# Nanobody variants against a gammaproteobacterial aldehyde-activating protein

Target, the aldehyde-activating protein from Gammaproteobacteria: MQRSASCSCGQLTINVSGEPGFVVACNCLKCQKRTGSVFGVSAYFEDTQVDSVTGNATLFEKVSDSGNLSKRHFCPECGTTVYWQGASLPDKTGIAVGCFSDPNFPEPEMVVWTSSKHGWVTYPDAWLSSDTQEFDRSS

Starting nanobody (VHH), numbered sequentially along the chain: QLQLVESGGGLVQAGGSLRLSCTASGSSSGMGWFRQGPGKEREFVAYIIAFFGDKYYADSVKGRFTISRDNAKNTLYLQMNSLKSEDTAVYYCAAWIGRGTSDEAVWGKGTRVTVSS

This is the structural model for those sequences.
């Protein structure tokens, strides 16, 4: 199966093949800031699943205290962060689930950082949840 | 059909250690341990993400329990140290087929752990 994720204006697009290896909902404050929303949902693919990237992206790069380079790719025209890569994601690419524009996109395997969840947000009871343990591959 | 077989349960003194094993007949998106104590609901213990290897623990076991996986043997482990009487439970291995739907989780039959004072 092929899927396409794009920014709001459409010019930055990433195309993938196959199913995501991991999908996660994150309530940490960094993910809230990255999305400008109350949580973020990320899908992770092997780099070999990435067929193409078209358009122009601006990079937000940060070298962590451990020396690992983290790269977020966002559209300079509309500001949407579409995908990210880096040393913390060897051979893998993260994609913002909302950029697929598909309400049938596979749901999260788990929800993390519920300790900073907005109180009015609920997730399916069937999902695994974690209060304070991080999954920080997008920041 | 995915099948899970747990082993390693038994009787142990408080402060002691046990190692649980769970052998899976195939692959899954993630695996974890749950437990059900006397008169209690089943509760989460630990989880490992297959795609990344990241590990998650219930607060009550952090620092005492370690989850790990041997991919070559399709075997999930739970190393339990500094055991307490409140750790007495039937421990279940669980695996998820597909993406995050626990209604479709596969469960083992469980292995009993009894911690005596």
């Amino acid at each position: 199966m092929q899927r396409s994720a794009s920014c709001s204006c459409g010019q930055l697009t990433i195309n993938v093949s196959g199913e995501p290896g991991f999908v996660v909902a994150c309530n940490c404050l960094k993910c809230q800031k990255r999305t400008g929303s109350v949580f973020g949902v990320s899908a992770y693919f092997e780099d070999t699943q990435v067929d193409s990237v078209t358009g122009n992206a601006t990079l937000f790069e940060k070298v962590s205290d451990s020396g690992n380079l983290s790269k977020r790719h966002f559209c300079p025209e509309c500001g949407t962060t579409v995908y990210w890569q880096g040393a913390s994601l060897p051979d893998k690419t993260g994609i913002a689930v909302g950029c697929f524009s598909d309400p049938n996109f596979p749901e999260p395997e788990m929800v993390v950082w519920t300790s900073s969840k907005h109180g009015w947000v609920t997730y399916p009871d069937a999902w695994l949840s974690s209060d304070t343990q991080e999954f920080d591959r997008s920041s | 059909q995915l099948q899970l077989v747990e082993s390693g349960g038994g009787l142990v003194q408080a402060g002691g250690s046990l190692r649980l094993s769970c052998t899976a007949s195939g692959s899954s998106s993630g695996m974890g341990w749950f437990r059900q104590g006397p008169g209690k609901e089943r509760e989460f213990v630990a989880y490992i993400i297959a795609f990344f290897g990241d590990k998650y623990y219930a607060d009550s076991v952090k620092g005492r329990f370690t989850i790990s996986r041997d991919n070559a043997k399709n075997t999930l482990y739970l190393q339990m140290n500094s055991l307490k009487s409140e750790d007495t439970a039937v421990y279940y291995c669980a695996a998820w087929i597909g993406r995050g739907t626990s209604d479709e989780a596969v469960w083992g039959k469980g292995t009993r752990v009894t911690v005596s004072s």

All structures and outcomes here are computed predictions, and none has been measured in the lab.

## Candidate 1: arginine 99 to glutamine

With arginine 99 changed to glutamine, the nanobody is predicted to bind worse than the starting design, which remains the template for further mutations. Binder Arg99 forms a salt bridge with target Glu19 and lies against target Pro20 and Pro106. The glutamine variant cannot be placed reliably, perhaps because a shorter, neutral side chain gives up that charge pairing.

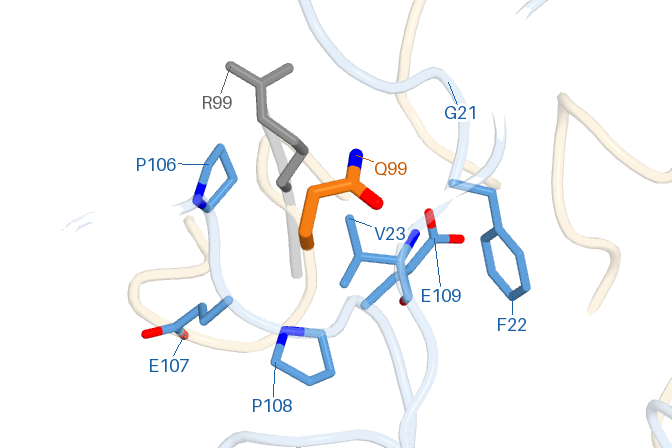
Arginine 99 (gray) to glutamine (orange), overlaid on the template's pose, with target residues including Phe22, Pro106 and Glu109 in blue. Only one of the repeated predictions is pictured each time, with dashes for its possible hydrogen bonds; the discussion ignores those that don't recur across predictions.

## Candidate 2: phenylalanine 52 to isoleucine

Mutating phenylalanine 52 to isoleucine is computed to be strongly unfavorable. The binder's ring sits among target Phe22, Tyr44, Leu89, Lys92, Phe135 and Arg137, and without it no dependable binding mode emerges. Isoleucine is also hydrophobic, so the site probably needs the reach and flat face of a ring.

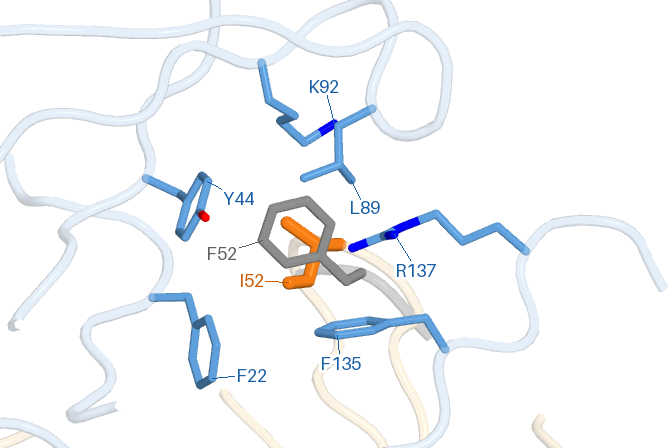
Phenylalanine 52 to isoleucine, among target Phe22, Tyr44, Leu89 and Phe135.

## Candidate 3: aspartate 103 to threonine

Aspartate 103 to threonine comes out ahead in the prediction and becomes the template. The aspartate, in the binder's CDR3 loop, has no lasting contact with the target. Threonine rests against target Glu107, hydrogen-bonds to it through its own backbone, and also bonds to the backbone of target Glu107 and Pro108. Removing a negative charge plausibly lets the loop approach this acidic stretch.

The pose also shifts. Binder Trp96 gains contacts with target Glu109 and Ala126, while binder Tyr57 loses its hydrogen bond to target Gln133.

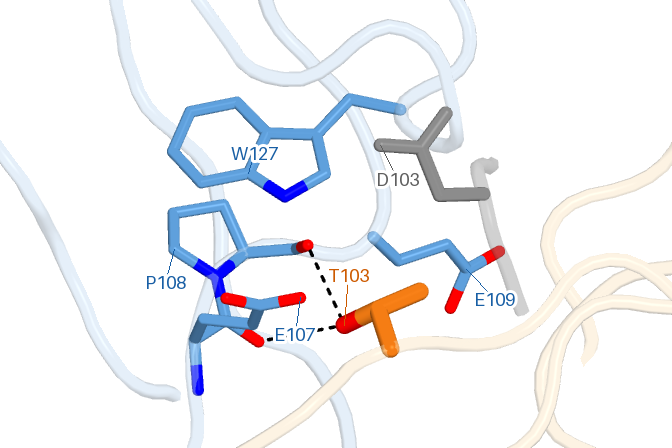
Aspartate 103 to threonine, with the earlier binder overlaid on the new pose, beside target Glu107, Pro108, Glu109 and Trp127.

## Candidate 4: phenylalanine 51 to glutamine

Predicted affinity decreases sharply when phenylalanine 51 becomes glutamine. In the template, this ring touches target Gly21, Phe22, Tyr44, Phe45, Glu46 and Lys92, sharing a patch with binder Phe52. The variant's position on the target is uncertain. A polar amide is likely a poor substitute on this partly aromatic surface.

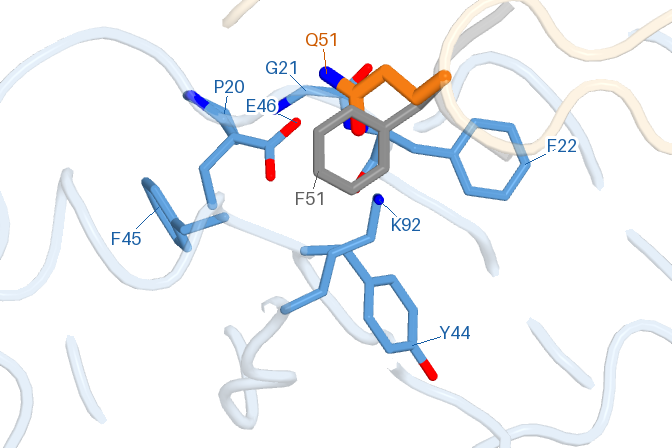
Phenylalanine 51 to glutamine, overlaid on the template's pose, near target Phe22, Tyr44, Phe45 and Lys92.

## Candidate 5: phenylalanine 52 to isoleucine, tryptophan 96 to threonine

Combining phenylalanine 52 to isoleucine with tryptophan 96 to threonine puts the candidate far behind in the prediction, with no trustworthy pose. It gives up both the ring at binder position 52 and the tryptophan that lies against target Glu109 and Leu128 and bonds to the backbone of target Ala126. The isoleucine alone is very costly in candidate 2, so the threonine's share is unknown.

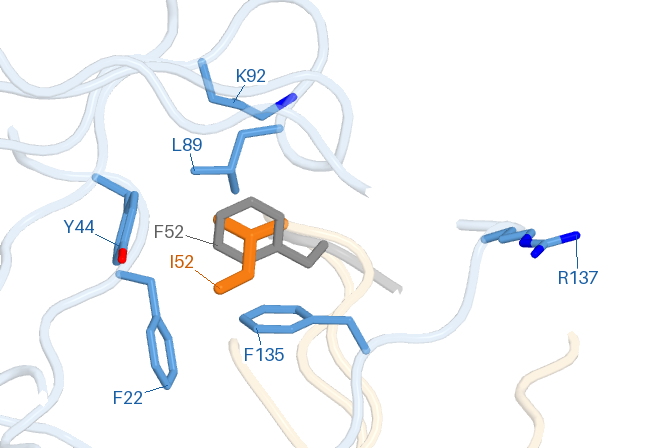
Phenylalanine 52 to isoleucine, with target Phe22, Tyr44, Lys92 and Arg137.

## Candidate 6: serine 102 to aspartate

The serine 102 to aspartate variant is predicted to bind worse. Serine only grazes target Glu107, and aspartate finds no stable partner. Binder Tyr47 and Trp96 also lose their hydrogen bonds to target Glu109 and Ala126, respectively. Repulsion from the target's nearby glutamates is a reasonable explanation.

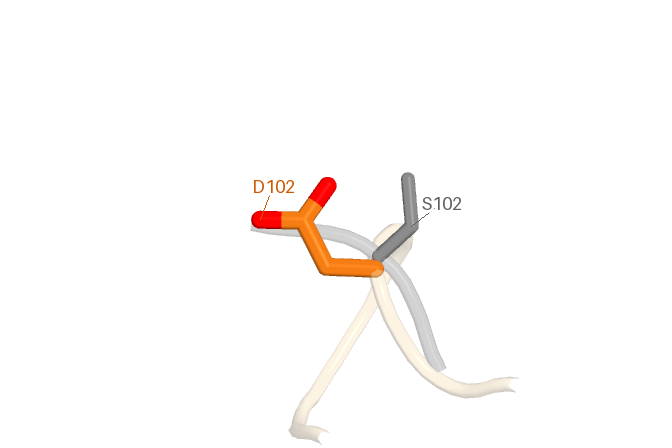
Serine 102 to aspartate, with the earlier binder overlaid on the new pose and no target residue near enough to draw.

## Candidate 7: threonine 101 to asparagine

Replacing threonine 101 with asparagine is computed to be highly unfavorable. The threonine leans on target Asn104 and shares a backbone-to-backbone hydrogen bond with target Glu107, whereas the variant cannot be positioned with confidence. Asparagine could in principle make the same bond, so threonine's branched side chain may help hold the loop in shape.

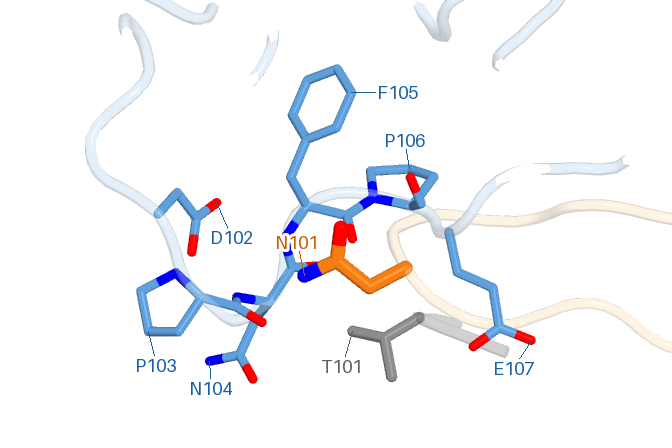
Threonine 101 to asparagine, overlaid on the template's pose, beside target Asn104, Pro106 and Glu107.

## Candidate 8: phenylalanine 52 to isoleucine

Phenylalanine 52 to isoleucine, now alone on the Thr103 template, greatly decreases predicted affinity. Once more, removing the ring that meets target Phe22, Tyr44 and Phe135 leaves no reliable pose. The added CDR3 contacts apparently cannot make up for it.

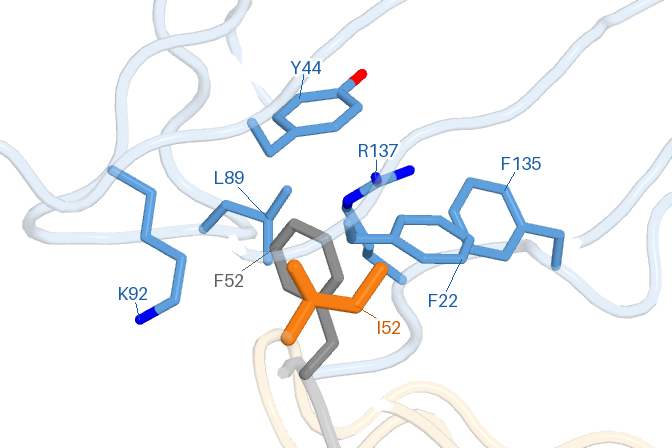
Phenylalanine 52 to isoleucine, surrounded by target Phe22, Tyr44, Leu89 and Phe135.

## Candidate 9: serine 29 to lysine

Changing serine 29 to lysine is computed to be favorable, and the mutation joins the template. This CDR1 serine hardly reaches target Glu109, while the longer lysine lies against it. A positive charge probably suits the acidic surroundings, although no salt bridge appears in this model. Binder Thr103 also gains contact with target Glu109, as binder Trp96 stops packing against target Glu109 and Leu128.

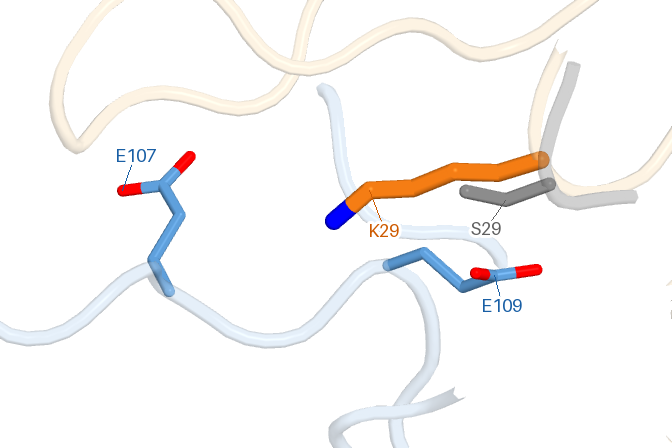
Serine 29 to lysine, near target Glu107 and Glu109.

## Candidate 10: phenylalanine 52 to tyrosine, aspartate 54 to serine

Together, phenylalanine 52 to tyrosine and aspartate 54 to serine give a candidate predicted to bind far worse. Its binding mode is unresolved. Tyrosine's hydroxyl may crowd the site around target Phe22, Leu89 and Phe135, and serine cannot replace the salt bridge from binder Asp54 to target Arg137. Either mutation, or both, could be responsible.

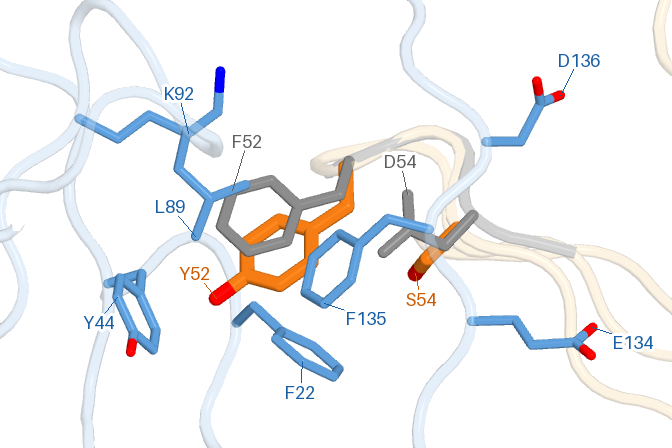
Phenylalanine 52 to tyrosine and aspartate 54 to serine, with target Phe22, Tyr44, Leu89 and Phe135.

## Candidate 11: phenylalanine 51 to serine, serine 102 to lysine

Phenylalanine 51 to serine, paired with serine 102 to lysine, comes out behind in the prediction. The ring's broad packing gives way to a hydrogen bond with the backbone of target Gly21, while the lysine settles against target Glu107. The binder moves, and its Lys29 and Gly30 lose contacts with target Glu109. Losing the ring is the likelier cost, given candidate 4, but the effects are not separated here.

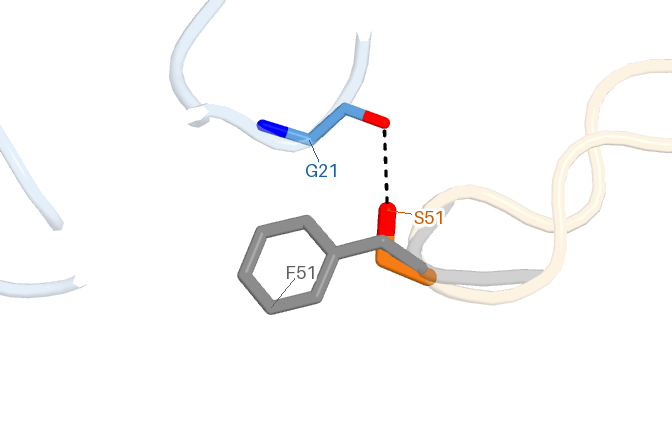
Phenylalanine 51 to serine, with the earlier binder overlaid on the new pose, next to target Gly21.

## Candidate 12: glycine 30 to isoleucine, serine 102 to arginine

Predicted affinity increases greatly with glycine 30 to isoleucine and serine 102 to arginine, and both enter the template. Glycine offers only a backbone hydrogen bond to target Glu109, whereas isoleucine fits against target Phe22, Glu109, Met110 and Leu128. Arginine turns a glancing contact with target Glu107 into packing and a salt bridge.

Binder Lys29 also gains a salt bridge to target Glu109, though binder Phe44 and Ile49 lose contact with target Leu128 and Met110, respectively. Hydrophobic filling and charge pairing may both contribute, and neither mutation can take the credit alone.

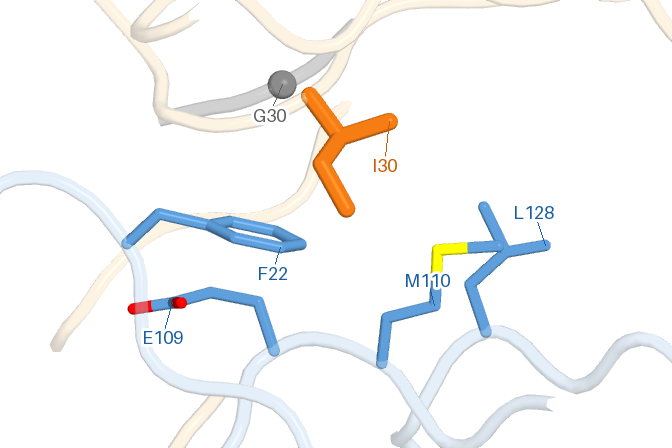
Glycine 30 to isoleucine, among target Phe22, Glu109, Met110 and Leu128.

## Candidate 13: tryptophan 96 to isoleucine, arginine 102 to serine

Mutating tryptophan 96 to isoleucine while returning arginine 102 to serine is computed to be very unfavorable. Tryptophan bonds to the backbone of target Ala126 and rests on target Trp127 and Leu128, while isoleucine reaches only target Glu109. Serine gives up the salt bridge to target Glu107, and binder Thr101 and Thr103 lose hydrogen bonds to that residue's backbone. The pair seems to loosen CDR3 as a whole.

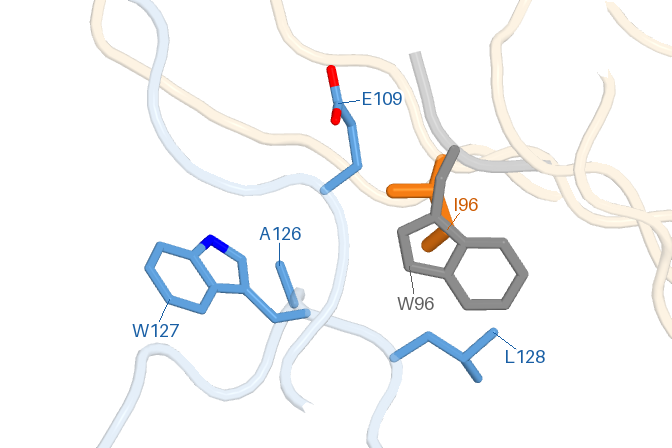
Tryptophan 96 to isoleucine, near target Glu109, Ala126, Trp127 and Leu128.

## Candidate 14: threonine 103 to arginine

Threonine 103 to arginine falls far behind the template in the prediction. Arginine makes a salt bridge with target Glu107 and bonds to the backbone of target Pro108 and Glu109, but threonine's hydrogen bonds with Glu107 disappear. Binder Trp96 also loses its contacts with target Ala126 and Trp127, both of which the arginine touches. The bulky side chain may displace its neighbor, outweighing the charge match.

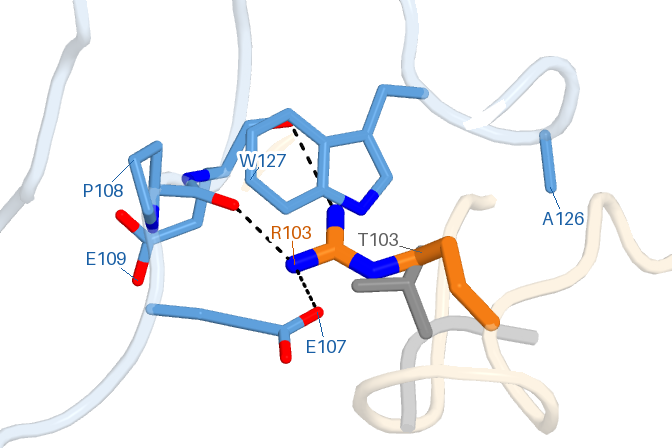
Threonine 103 to arginine, with the earlier binder overlaid on the new pose, beside target Glu107, Glu109, Ala126 and Trp127.

## Candidate 15: glycine 98 to arginine

With glycine 98 changed to arginine, the candidate is predicted to bind better and takes over as the template. Glycine makes no consistent contact. Arginine bonds to the backbone of target Pro20, lies along target Pro106 and forms a salt bridge with target Glu109. Binder Lys29 gives up its own bridge to that glutamate and bonds to the backbone of target Gly21. The gain plausibly comes from filling unused space with a complementary charge.

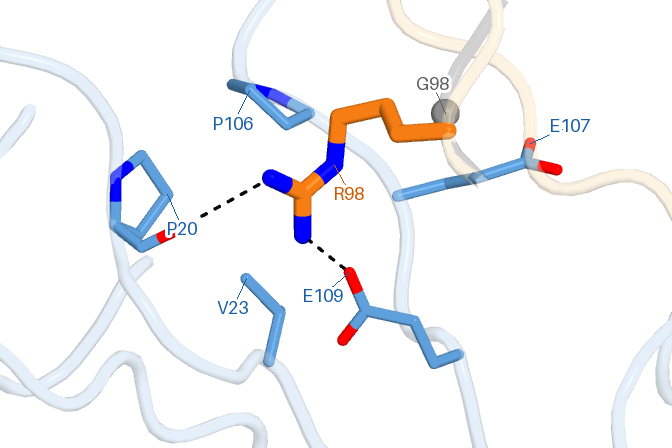
Glycine 98 to arginine, among target Pro20, Pro106 and Glu109.

## Candidate 16: arginine 98 to glutamate

Switching arginine 98 to glutamate decreases predicted affinity. Contact with target Pro106 survives, but the arginine's hydrogen bond and salt bridge are gone, and a negative charge now sits near target Glu19 and Glu109. Binder Lys29 regains its bridge to the latter, apparently without offsetting the loss. This suggests that charge matters here as well as size.

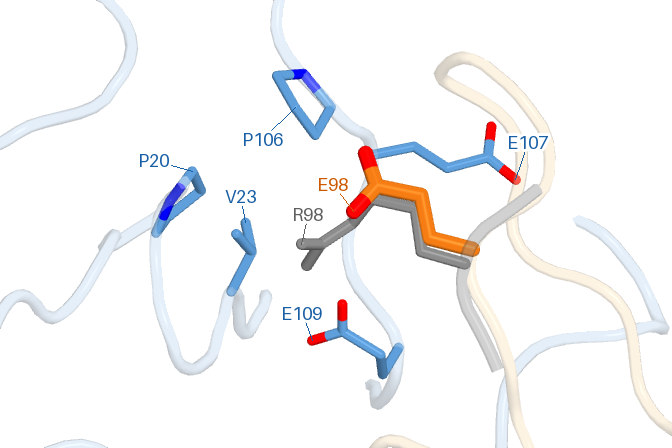
Arginine 98 to glutamate, with target Pro20, Pro106, Glu107 and Glu109.

## Candidate 17: tryptophan 96 to serine

Tryptophan 96 to serine is computed to be unfavorable, so the template stands. Serine touches target Glu109 and bonds to its backbone, in place of tryptophan's contacts with target Ala126 and Leu128. Binder Ile30 also loses contact with target Glu109 and Leu128, which suggests that the large ring supports the packing around it.

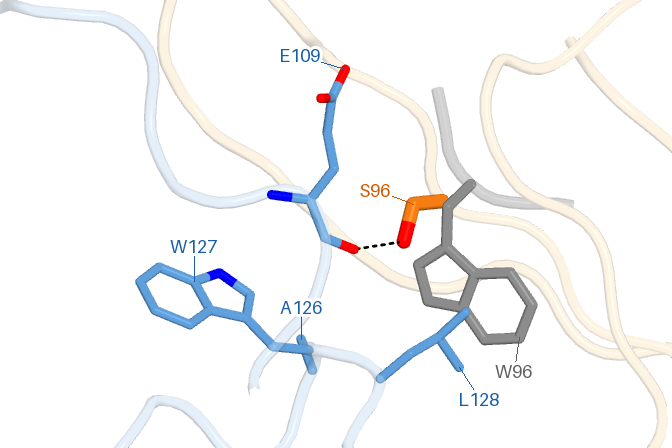
Tryptophan 96 to serine, beside target Glu109, Ala126, Trp127 and Leu128.

## The final design

Candidate 15 ranks highest and is predicted to bind far better than the starting nanobody, with a confidently modelled interface. It carries serine 29 to lysine, glycine 30 to isoleucine, glycine 98 to arginine, serine 102 to arginine and aspartate 103 to threonine.

Final sequence: QLQLVESGGGLVQAGGSLRLSCTASGSSKIMGWFRQGPGKEREFVAYIIAFFGDKYYADSVKGRFTISRDNAKNTLYLQMNSLKSEDTAVYYCAAWIRRGTRTEAVWGKGTRVTVSS

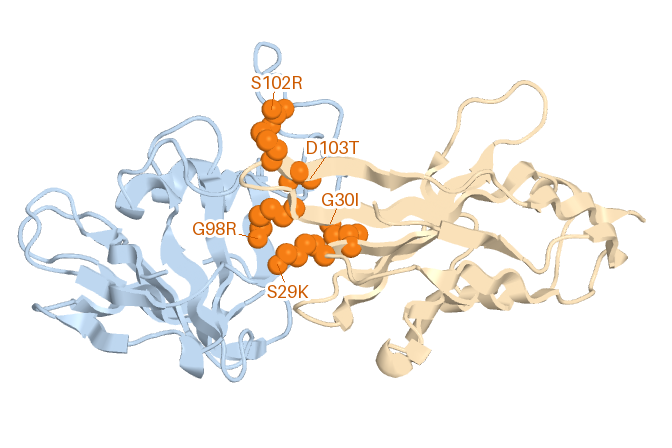
The final complex, with the target in pale blue, the binder in pale orange and the side chains that differ from the start as orange spheres.

## What the predictions favor

The predictions favor phenylalanine at binder positions 51 and 52, covering the patch around target Phe22 and Tyr44. Beside them, binder Asp54 pairs with target Arg137, though it is never tested alone. Near target Leu128, the preferred binder has tryptophan at 96 and a hydrophobic isoleucine at 30.

Around target Glu107 and Glu109, long, positive side chains are favored at binder positions 29, 98 and 102, although the benefit of Arg102 is seen only together with Ile30. Binder positions 101 and 103 do best with compact threonines, hydrogen-bonded along the target's loop.

The predictions argue against acidic residues at binder positions 98, 102 and 103, asparagine at 101, and removing the rings at 51, 52 or 96. Positive charge also seems to need room: arginine at binder position 103 makes a salt bridge and is still predicted to bind far worse.